Target, a putative restriction endonuclease domain-containing protein from Bacteroidota: MLPEGTLSEVINNVLYMSPAPNFELQRLLSRLFTIMNVYIMENNLGECVFAPVDVFLGDSSVVQPDIIFIANANTGIIKDGKVKGAPDLIVEVLSGNKKHDLQGKKNLYEASGVQEYFIIHPDSKDVITYYLSNNTFVLQESKKEKIKSKILRKTISFL

Starting antibody Fv, numbered sequentially along each chain: VH: EVQLVQSGAEVKKPGSSVKVSCKASGGSISLPRVSWVRQAPGQGLEWMGGIYPALQHPNYAQKFQGRVTITADESTSTAYMELSSLRSEDTAVYYCARARQLADGTIKFSWGQGTLVTVSS VL: NFMLTQPHSVSESPGKTVTISCTRSSGSSGEFLVYWYQQRPGSAPTTVIYRDSQRPSGVPDRFSGSIDSSSNSASLTISGLKTEDEADYYCQSTDMDTNEEVFGGGTKLTVL

Backbone model:
């Protein structure tokens, strides 16, 4: 029942509203997406898209990650123009609602089977990295301005 | 069929520079990364660097950092590799290469014909 | 950067099978992304295997690639060997820390 164009997510049946990103955040995301998607296309690895896109995780959560990657073996989650299941890789820039970006989303993505989760701090450009290992996200050494992806087998420098 | 066509052979003096071109014929510059690889006579392949043309975003092998400049001109569908402070060890055939996804999802790999650069006093 | 080691040369008779190895000197076990190139004398290279084991269109299925993560190595296997397979073969991988592409030293295949 929210107005069209509202940026919102539902995590475990709780509604969260997000402010619109500023130009600098959008520029960062567009540069990162361009490099990722060119690499993904030139290697035929799967599908890469950017927000807004609704990702349904179980019956109680709908998220709008900034960038998602869905591997070829997992494209079955793309149904009726929606993403119904866990993408293989998620990138998000920290928002004003930091609680669900750092804790709630980490727990949700881990439980949903997301393989890699990257969180970009918008000012420092530090990247918090989680890889799924034995159904648990394992925190990696932070990287500045780089996405080091095991499933893409690529380190992507976004400046 | 899109081909990578390189500039002709060059003979250079030590200390000078060379700029090799690599043109994608039959279309505009593509989104895929363009890589530069060289091969000295009787030797193996050696990567020099590459570029994402749409972003003008190059990276270089550490060995060539400071001597190599890789650029792309989307308006002419051409990538360039410039190597400065040439030495006799830089005598090699220089190749450009790329991969691109075709409409059916398959990957096409293309290599330029190579450009011989001879560095001699 | 790591190094990629290949045998300098290999030879085998027509119709037989040959395997060319490519061993990485360092890096994470199990994360070894390998491309294979064929270069006939006087010609530019061509790609025969990408991403460990995939063949570009037009490459015969008698060419195959594999990774052995336990030994930090990759292999190019050519079955049903033909005289036209006589060429130099290079493996290549990308160092994930530097984004540098690293080539092996090359293997000269002779078909006797």
């Amino acid at each position: 029942m929210l107005p069209e164009g509202t940026l919102s997510e539902v995590i475990n049946n709780v509604l969260y509203m997000s402010p619109a990103p500023n130009f600098e955040l959008q520029r960062l995301l567009s540069r990162l997406f361009t490099i990722m998607n060119v690499y993904i296309m030139e290697n035929n690895l799967g599908e890469c898209v950017f927000a807004p896109v609704d990702v349904f995780l179980g019956d109680s959560s709908v998220v709008q990650p900034d960038i998602i990657f869905i591997a070829n073996a997992n494209t079955g989650i793309i149904k009726d123009g929606k993403v119904k299941g866990a993408p293989d890789l998620i990138v998000e820039v920290l928002s004003g609602n930091k609680k669900h970006d750092l804790q709630g989303k980490k727990n949700l993505y881990e439980a949903s089977g997301v393989q890699e989760y990257f969180i970009i701090h918008p000012d420092s450009k530090d990247v918090i990295t989680y890889y799924l290992s034995n159904n648990t996200f394992v925190l990696q050494e932070s990287k500045k301005e780089k996405i080091k992806s095991k499933i893409l087998r690529k380190t992507i420098s976004f400046l | 069929e899109v081909q990578l066509v390189q500039s002709g052979a060059e003979v250079k003096k030590p200390g000078s520079s060379v700029k090799v071109s690599c043109k994608a014929s039959g279309g505009s510059i593509s989104l895929p990364r363009v890589s530069w690889v060289r091969q000295a006579p009787g030797q193996g392949l050696e990567w020099m660097g590459g570029i994402y043309p749409a972003l003008q975003h190059p990276n270089y092998a550490q060995k060539f950092q400071g001597r190599v400049t890789i650029t792309a001109d989307e308006s002419t569908s051409t990538a360039y590799m410039e190597l400065s402070s040439l030495r006799s060890e830089d005598t090699a055939v220089y190749y450009c290469a790329r991969a691109r996804q075709l409409a059916d999802g398959t990957i096409k790999f293309s290599w330029g014909q190579g450009t011989l650069v001879t560095v001699s006093s | 950067n790591f190094m990629l080691t290949q045998p300098h040369s290999v030879s085998e008779s027509p119709g037989k099978t040959v395997t060319i190895s490519c061993t990485r000197s360092s890096g994470s076990s199990g994360e070894f992304l390998v491309y294979w190139y064929q270069q006939r004398p006087g010609s530019a290279p061509t790609t025969v295997i990408y991403r460990d084991s995939q063949r570009p269109s037009g490459v015969p299925d008698r060419f195959s690639g594999s990774i052995d993560s336990s030994s930090n190595s990759a292999s190019l296997t050519i079955s049903g060997l033909k005289t036209e397979d006589e060429a130099d073969y290079y493996c290549q991988s990308t160092d994930m820390d530097t984004n540098e592409e690293v080539f092996g030293g090359g293997t000269k295949l002779t078909v006797l």

Every structure and binding effect described here is a computational prediction, not a measurement.

## Mutant 1: light-chain S29I

Is the light-chain S29I mutant expected to bind the target worse than the starting design?

Result: No, it is predicted to bind better, and the swap is kept. In CDR-L1, serine has no lasting target contact, and isoleucine only grazes target R153. Nearby, the light-chain G30 backbone gains a hydrogen bond to R153, and light-chain F32 settles against target R153 and K154. Light-chain R51 loses a hydrogen bond to target Y39 but escapes the like charge of R153, while light-chain M96 stops packing against that arginine. The benefit is probably indirect, through repositioned loops.

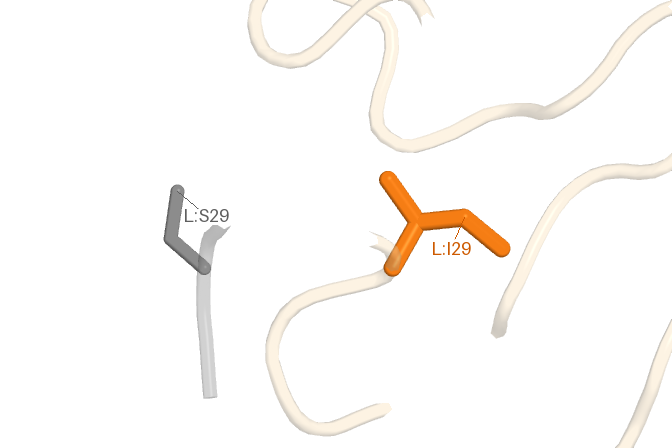
Light-chain S29I, with the old binder overlaid on the new pose, the old side chain gray and the new orange; target residues, blue in other close-ups, are too distant to appear. Throughout, dashed lines are the polar contacts of just the one model drawn; the text follows the consensus of the predictions, so the two can differ.

## Mutant 2: light-chain D52Q

Is predicted binding lost with light-chain D52Q?

Result: Yes, computed binding declines, so D52 stays. This CDR-L2 aspartate forms a salt bridge with target R153, which neutral glutamine hardly reaches. Light-chain F32 also loses its hold on target R153 and K154, though light-chain M96 gains a backbone hydrogen bond to target T155. The negative charge seems to secure the arginine for its other partners.

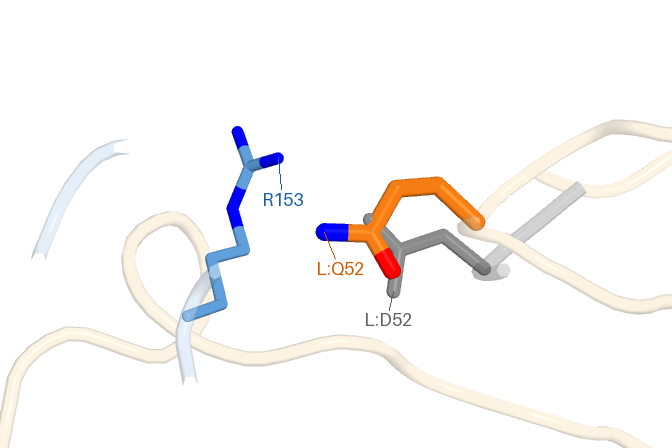
Light-chain D52Q beside target R153.

## Mutant 3: heavy-chain P32S

Does heavy-chain P32S strengthen modelled binding?

Result: Yes, predicted binding strengthens, and the swap carries forward. The CDR-H1 proline rests against target V38, whereas serine only brushes target V38 and E42. These contacts do not explain the gain; removing proline's rigid ring may let the loop relax.

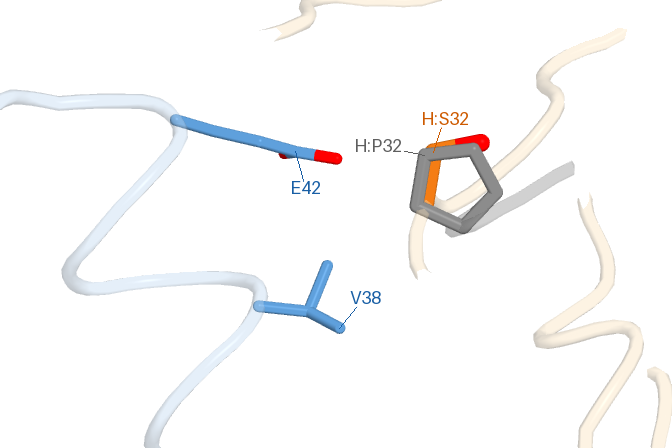
Heavy-chain P32S with target V38 and E42.

## Mutant 4: light-chain G30V and D52T

Do light-chain G30V and D52T together do anything to predicted binding?

Result: Yes, they are computed to weaken it, and neither is kept. Valine preserves glycine's backbone hydrogen bond from CDR-L1 to target R153, but threonine gives up the salt bridge to that residue. Heavy-chain H57 also loses its packing against target L159. The missing charge is a likely cause, as with D52Q, although valine's effect cannot be separated out.

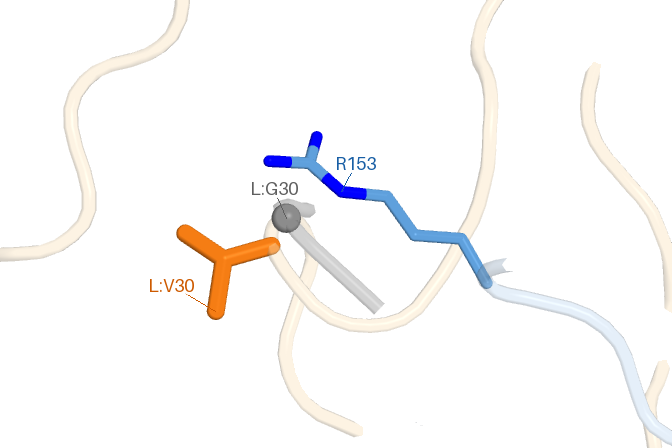
Light-chain G30V next to target R153.

## Mutant 5: heavy-chain H57Y and G105H

Would a mutant with heavy-chain H57Y and G105H be expected to bind better or worse than the best design so far?

Result: Better, by prediction, and both swaps are retained. In CDR-H2, histidine packs only against target L159; tyrosine spans target I35, S157 and L159 and hydrogen-bonds to the S157 backbone. In CDR-H3, glycine skims target N44, and its replacement skims N44 and E47. The larger aromatic ring appears well suited to its mostly hydrophobic patch, but neither swap can be credited alone.

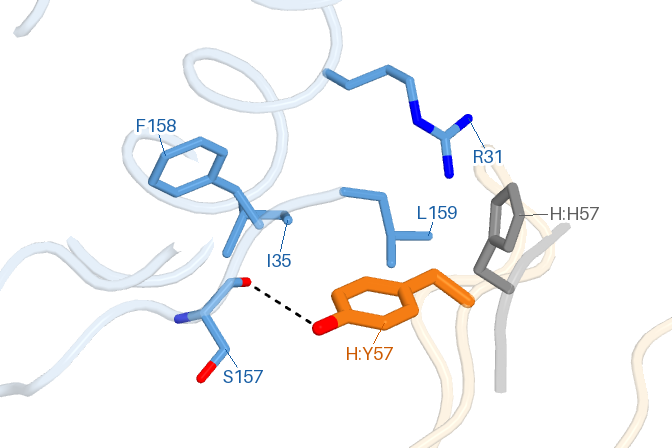
Heavy-chain H57Y among target R31, I35, S157, F158 and L159.

## Mutant 6: light-chain Y35L

What verdict would you give light-chain Y35L for predicted binding?

Result: Unfavourable; modelled binding goes down, and Y35 remains. This CDR-L1 tyrosine hydrogen-bonds to target N43. Leucine makes no stable target contact, probably because it lacks both the reach and the hydroxyl. The hydrogen bond from heavy-chain Y57 to the target S157 backbone disappears too.

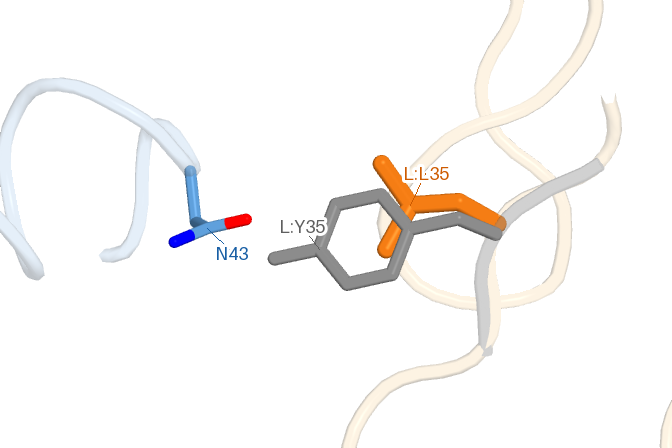
Light-chain Y35L near target N43.

## Mutant 7: heavy-chain L31I and Y52E

Is the mutant carrying heavy-chain L31I and Y52E predicted to bind worse?

Result: Yes, it is computed to bind worse, so both swaps are dropped. At CDR-H1 position 31, leucine and isoleucine alike only graze target V38. In CDR-H2, tyrosine lies against target I35 and V38, while glutamate keeps just a marginal contact with V38. A charge likely suits this hydrophobic helix face poorly, though the paired swaps leave the blame uncertain.

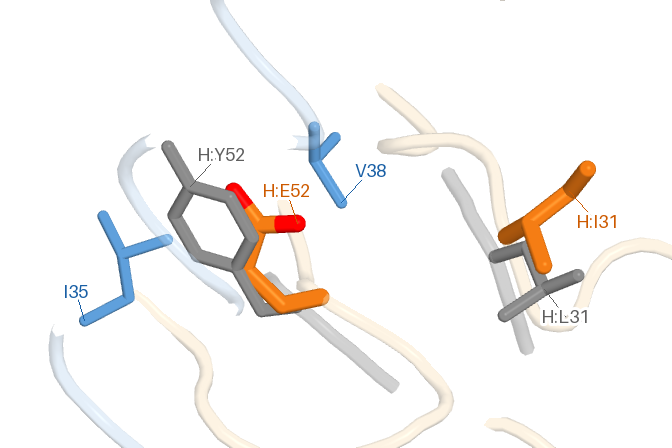
Heavy-chain Y52E and L31I with target I35 and V38.

## Mutant 8: heavy-chain A99Y

Is modelled binding lost with heavy-chain A99Y?

Result: Yes, predicted binding declines sharply, and A99 stays. The CDR-H3 alanine sits against target E42, and tyrosine extends that contact to target V38 and M41. However, E42 loses both its hydrogen bond with the heavy-chain R33 backbone and its packing with heavy-chain I107. Heavy-chain Y57 also loses its bond to the target S157 backbone. The bulky ring probably wedges apart a close fit.

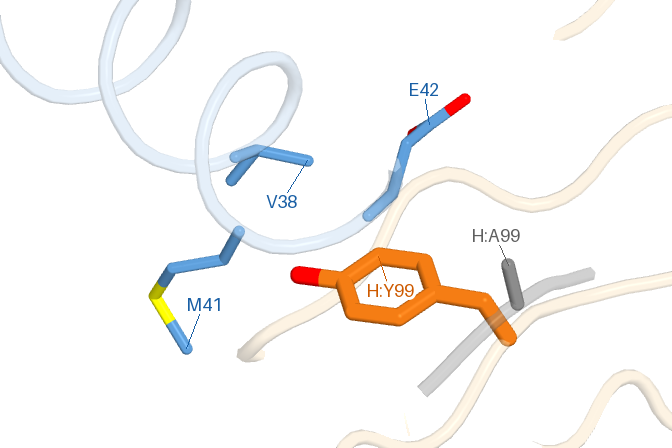
Heavy-chain A99Y with target V38, M41 and E42.

## Mutant 9: light-chain F32S

Does light-chain F32S strengthen computed binding?

Result: Yes, it is predicted to strengthen binding, and it joins the best design so far. Serine keeps the CDR-L1 backbone hydrogen bond to target R153 but gives up phenylalanine's packing against target K154. Light-chain M96 now packs against both residues, and light-chain D97 gains a salt bridge with target K148. The smaller side chain may make room for CDR-L3 to approach.

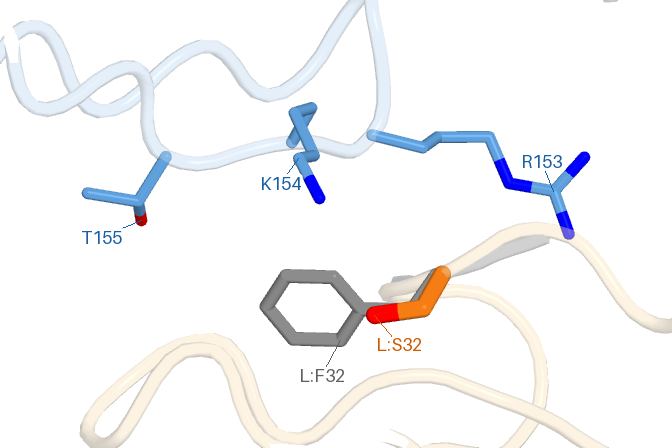
Light-chain F32S beside target R153, K154 and T155.

## Mutant 10: light-chain N99D

Does light-chain N99D change predicted binding at all?

Result: Not really; it is modelled as neutral, and N99 stays. The CDR-L3 asparagine hydrogen-bonds to target S157 and the target T155 backbone. Aspartate replaces those bonds with a salt bridge to target K154, apparently an even trade.

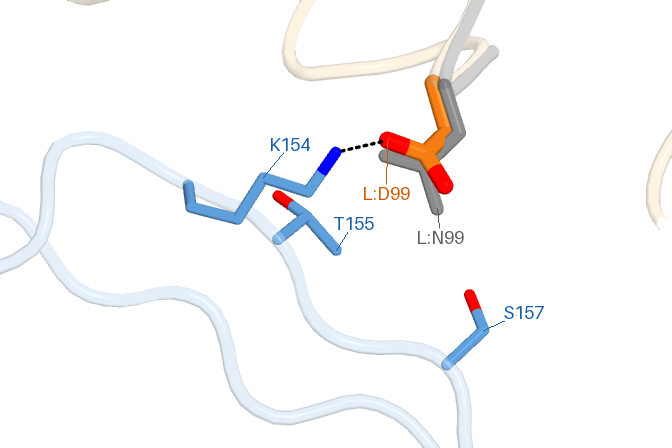
Light-chain N99D with target K154, T155 and S157.

## Mutant 11: heavy-chain S32K

Would the heavy-chain S32K mutant be expected to bind better or worse than the best design so far?

Result: Neither; predicted binding is about the same, and serine is kept. Where serine lightly touches target V38 and E42, lysine packs against V38, but the heavy-chain R33 backbone loses its hydrogen bond to E42. These changes may cancel. With two such different residues tolerated, the earlier gain plausibly comes from removing proline.

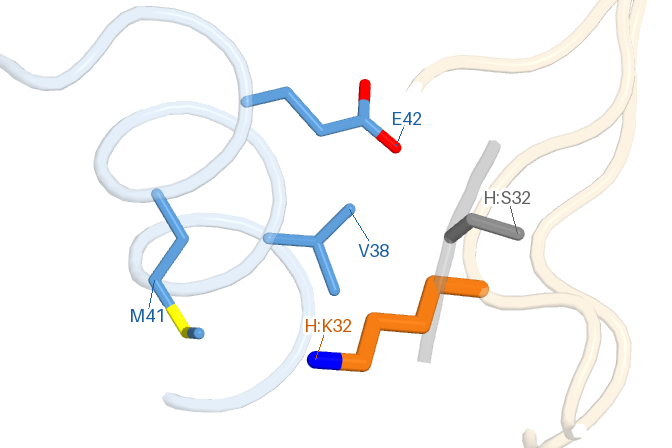
Heavy-chain S32K near target V38, M41 and E42.

## Mutant 12: heavy-chain Y52K

How would you judge heavy-chain Y52K for modelled binding?

Result: Unfavourable; predicted binding drops, so Y52 is retained. Tyrosine's packing against target I35 and V38 shrinks to a glancing contact with I35, and heavy-chain Y57 stops packing against target S157. Mutants with either charge at position 52 fare worse, suggesting that the ring's broad nonpolar surface is what matters.

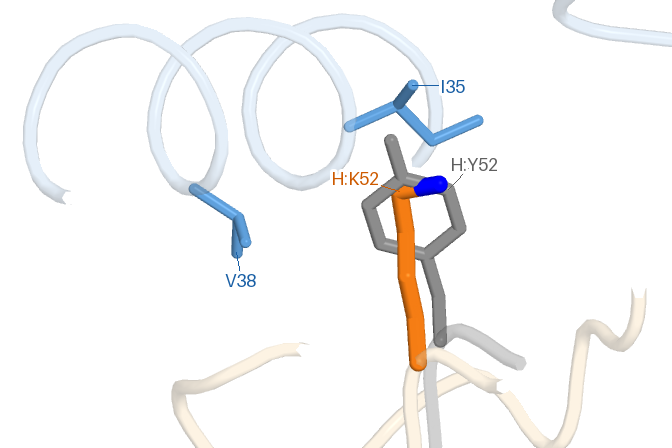
Heavy-chain Y52K beside target I35 and V38.

## Mutant 13: light-chain T94W

Is the light-chain T94W mutant expected to bind the target worse?

Result: No, it is predicted to bind about equally, and T94 stays. In CDR-L3, threonine scarcely meets target K154, while tryptophan packs against it. Light-chain D97 adds a backbone hydrogen bond to target K146, and light-chain N99 adds packing against target T155. The contacts do not explain why no benefit follows.

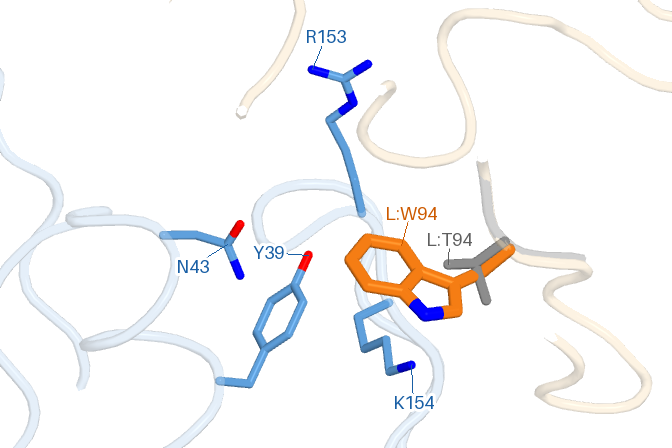
Light-chain T94W among target Y39, N43, R153 and K154.

## Mutant 14: light-chain L33Q

Is computed binding lost with light-chain L33Q?

Result: Yes, predicted binding declines, and L33 remains. The CDR-L1 leucine nestles against target Y39, N43 and R153. Glutamine keeps only the R153 packing, while hydrogen-bonding to target Y39, R153 and the L152 backbone. Heavy-chain Y57 also loses its packing against target L159. The new bonds may not repay the lost packing and the cost of stripping water from an amide.

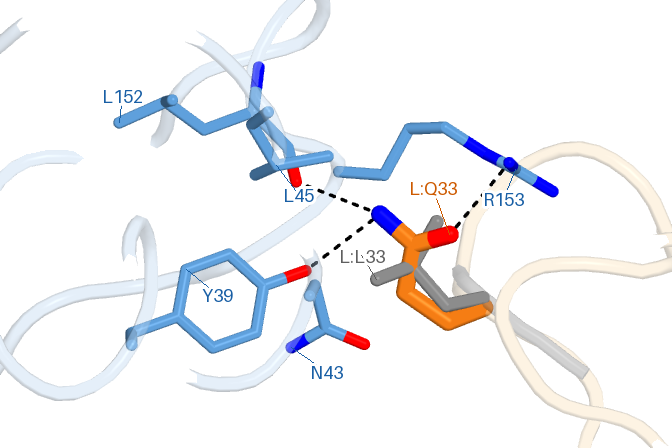
Light-chain L33Q with target Y39, N43, L45, L152 and R153.

## What this target wants from a binder

The best design overall combines heavy-chain P32S, H57Y and G105H with light-chain S29I and F32S. It is predicted to bind far better than the start, and its interface is modelled with confidence.

Final sequence: VH: EVQLVQSGAEVKKPGSSVKVSCKASGGSISLSRVSWVRQAPGQGLEWMGGIYPALQYPNYAQKFQGRVTITADESTSTAYMELSSLRSEDTAVYYCARARQLADHTIKFSWGQGTLVTVSS VL: NFMLTQPHSVSESPGKTVTISCTRSSGSIGESLVYWYQQRPGSAPTTVIYRDSQRPSGVPDRFSGSIDSSSNSASLTISGLKTEDEADYYCQSTDMDTNEEVFGGGTKLTVL

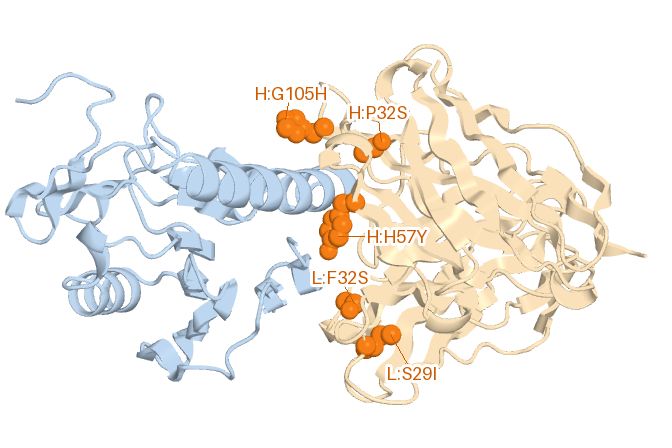
The final complex, with the target pale blue, the binder pale orange and side chains that differ from the start as orange spheres.

Along the target's helical surface, the predictions favor an aromatic ring at heavy-chain 52, against target I35 and V38. They also favor the design with heavy-chain Y57 bridging target I35 and L159, although that swap is only tested alongside G105H. They prefer a small residue at heavy-chain 99, beside target E42, and a hydrogen-bonding tyrosine at light-chain 35, facing target N43.

Around target R153, the predictions favor a negative charge at light-chain 52, nonpolar leucine at light-chain 33 and small serine at light-chain 32. Isoleucine at light-chain 29 seems to help indirectly.

They disfavor proline at heavy-chain 32, charge at heavy-chain 52, bulk at heavy-chain 99, a polar amide at light-chain 33 and loss of the salt bridge to target R153. Extra contacts alone are a poor guide to predicted binding, especially when they displace existing ones.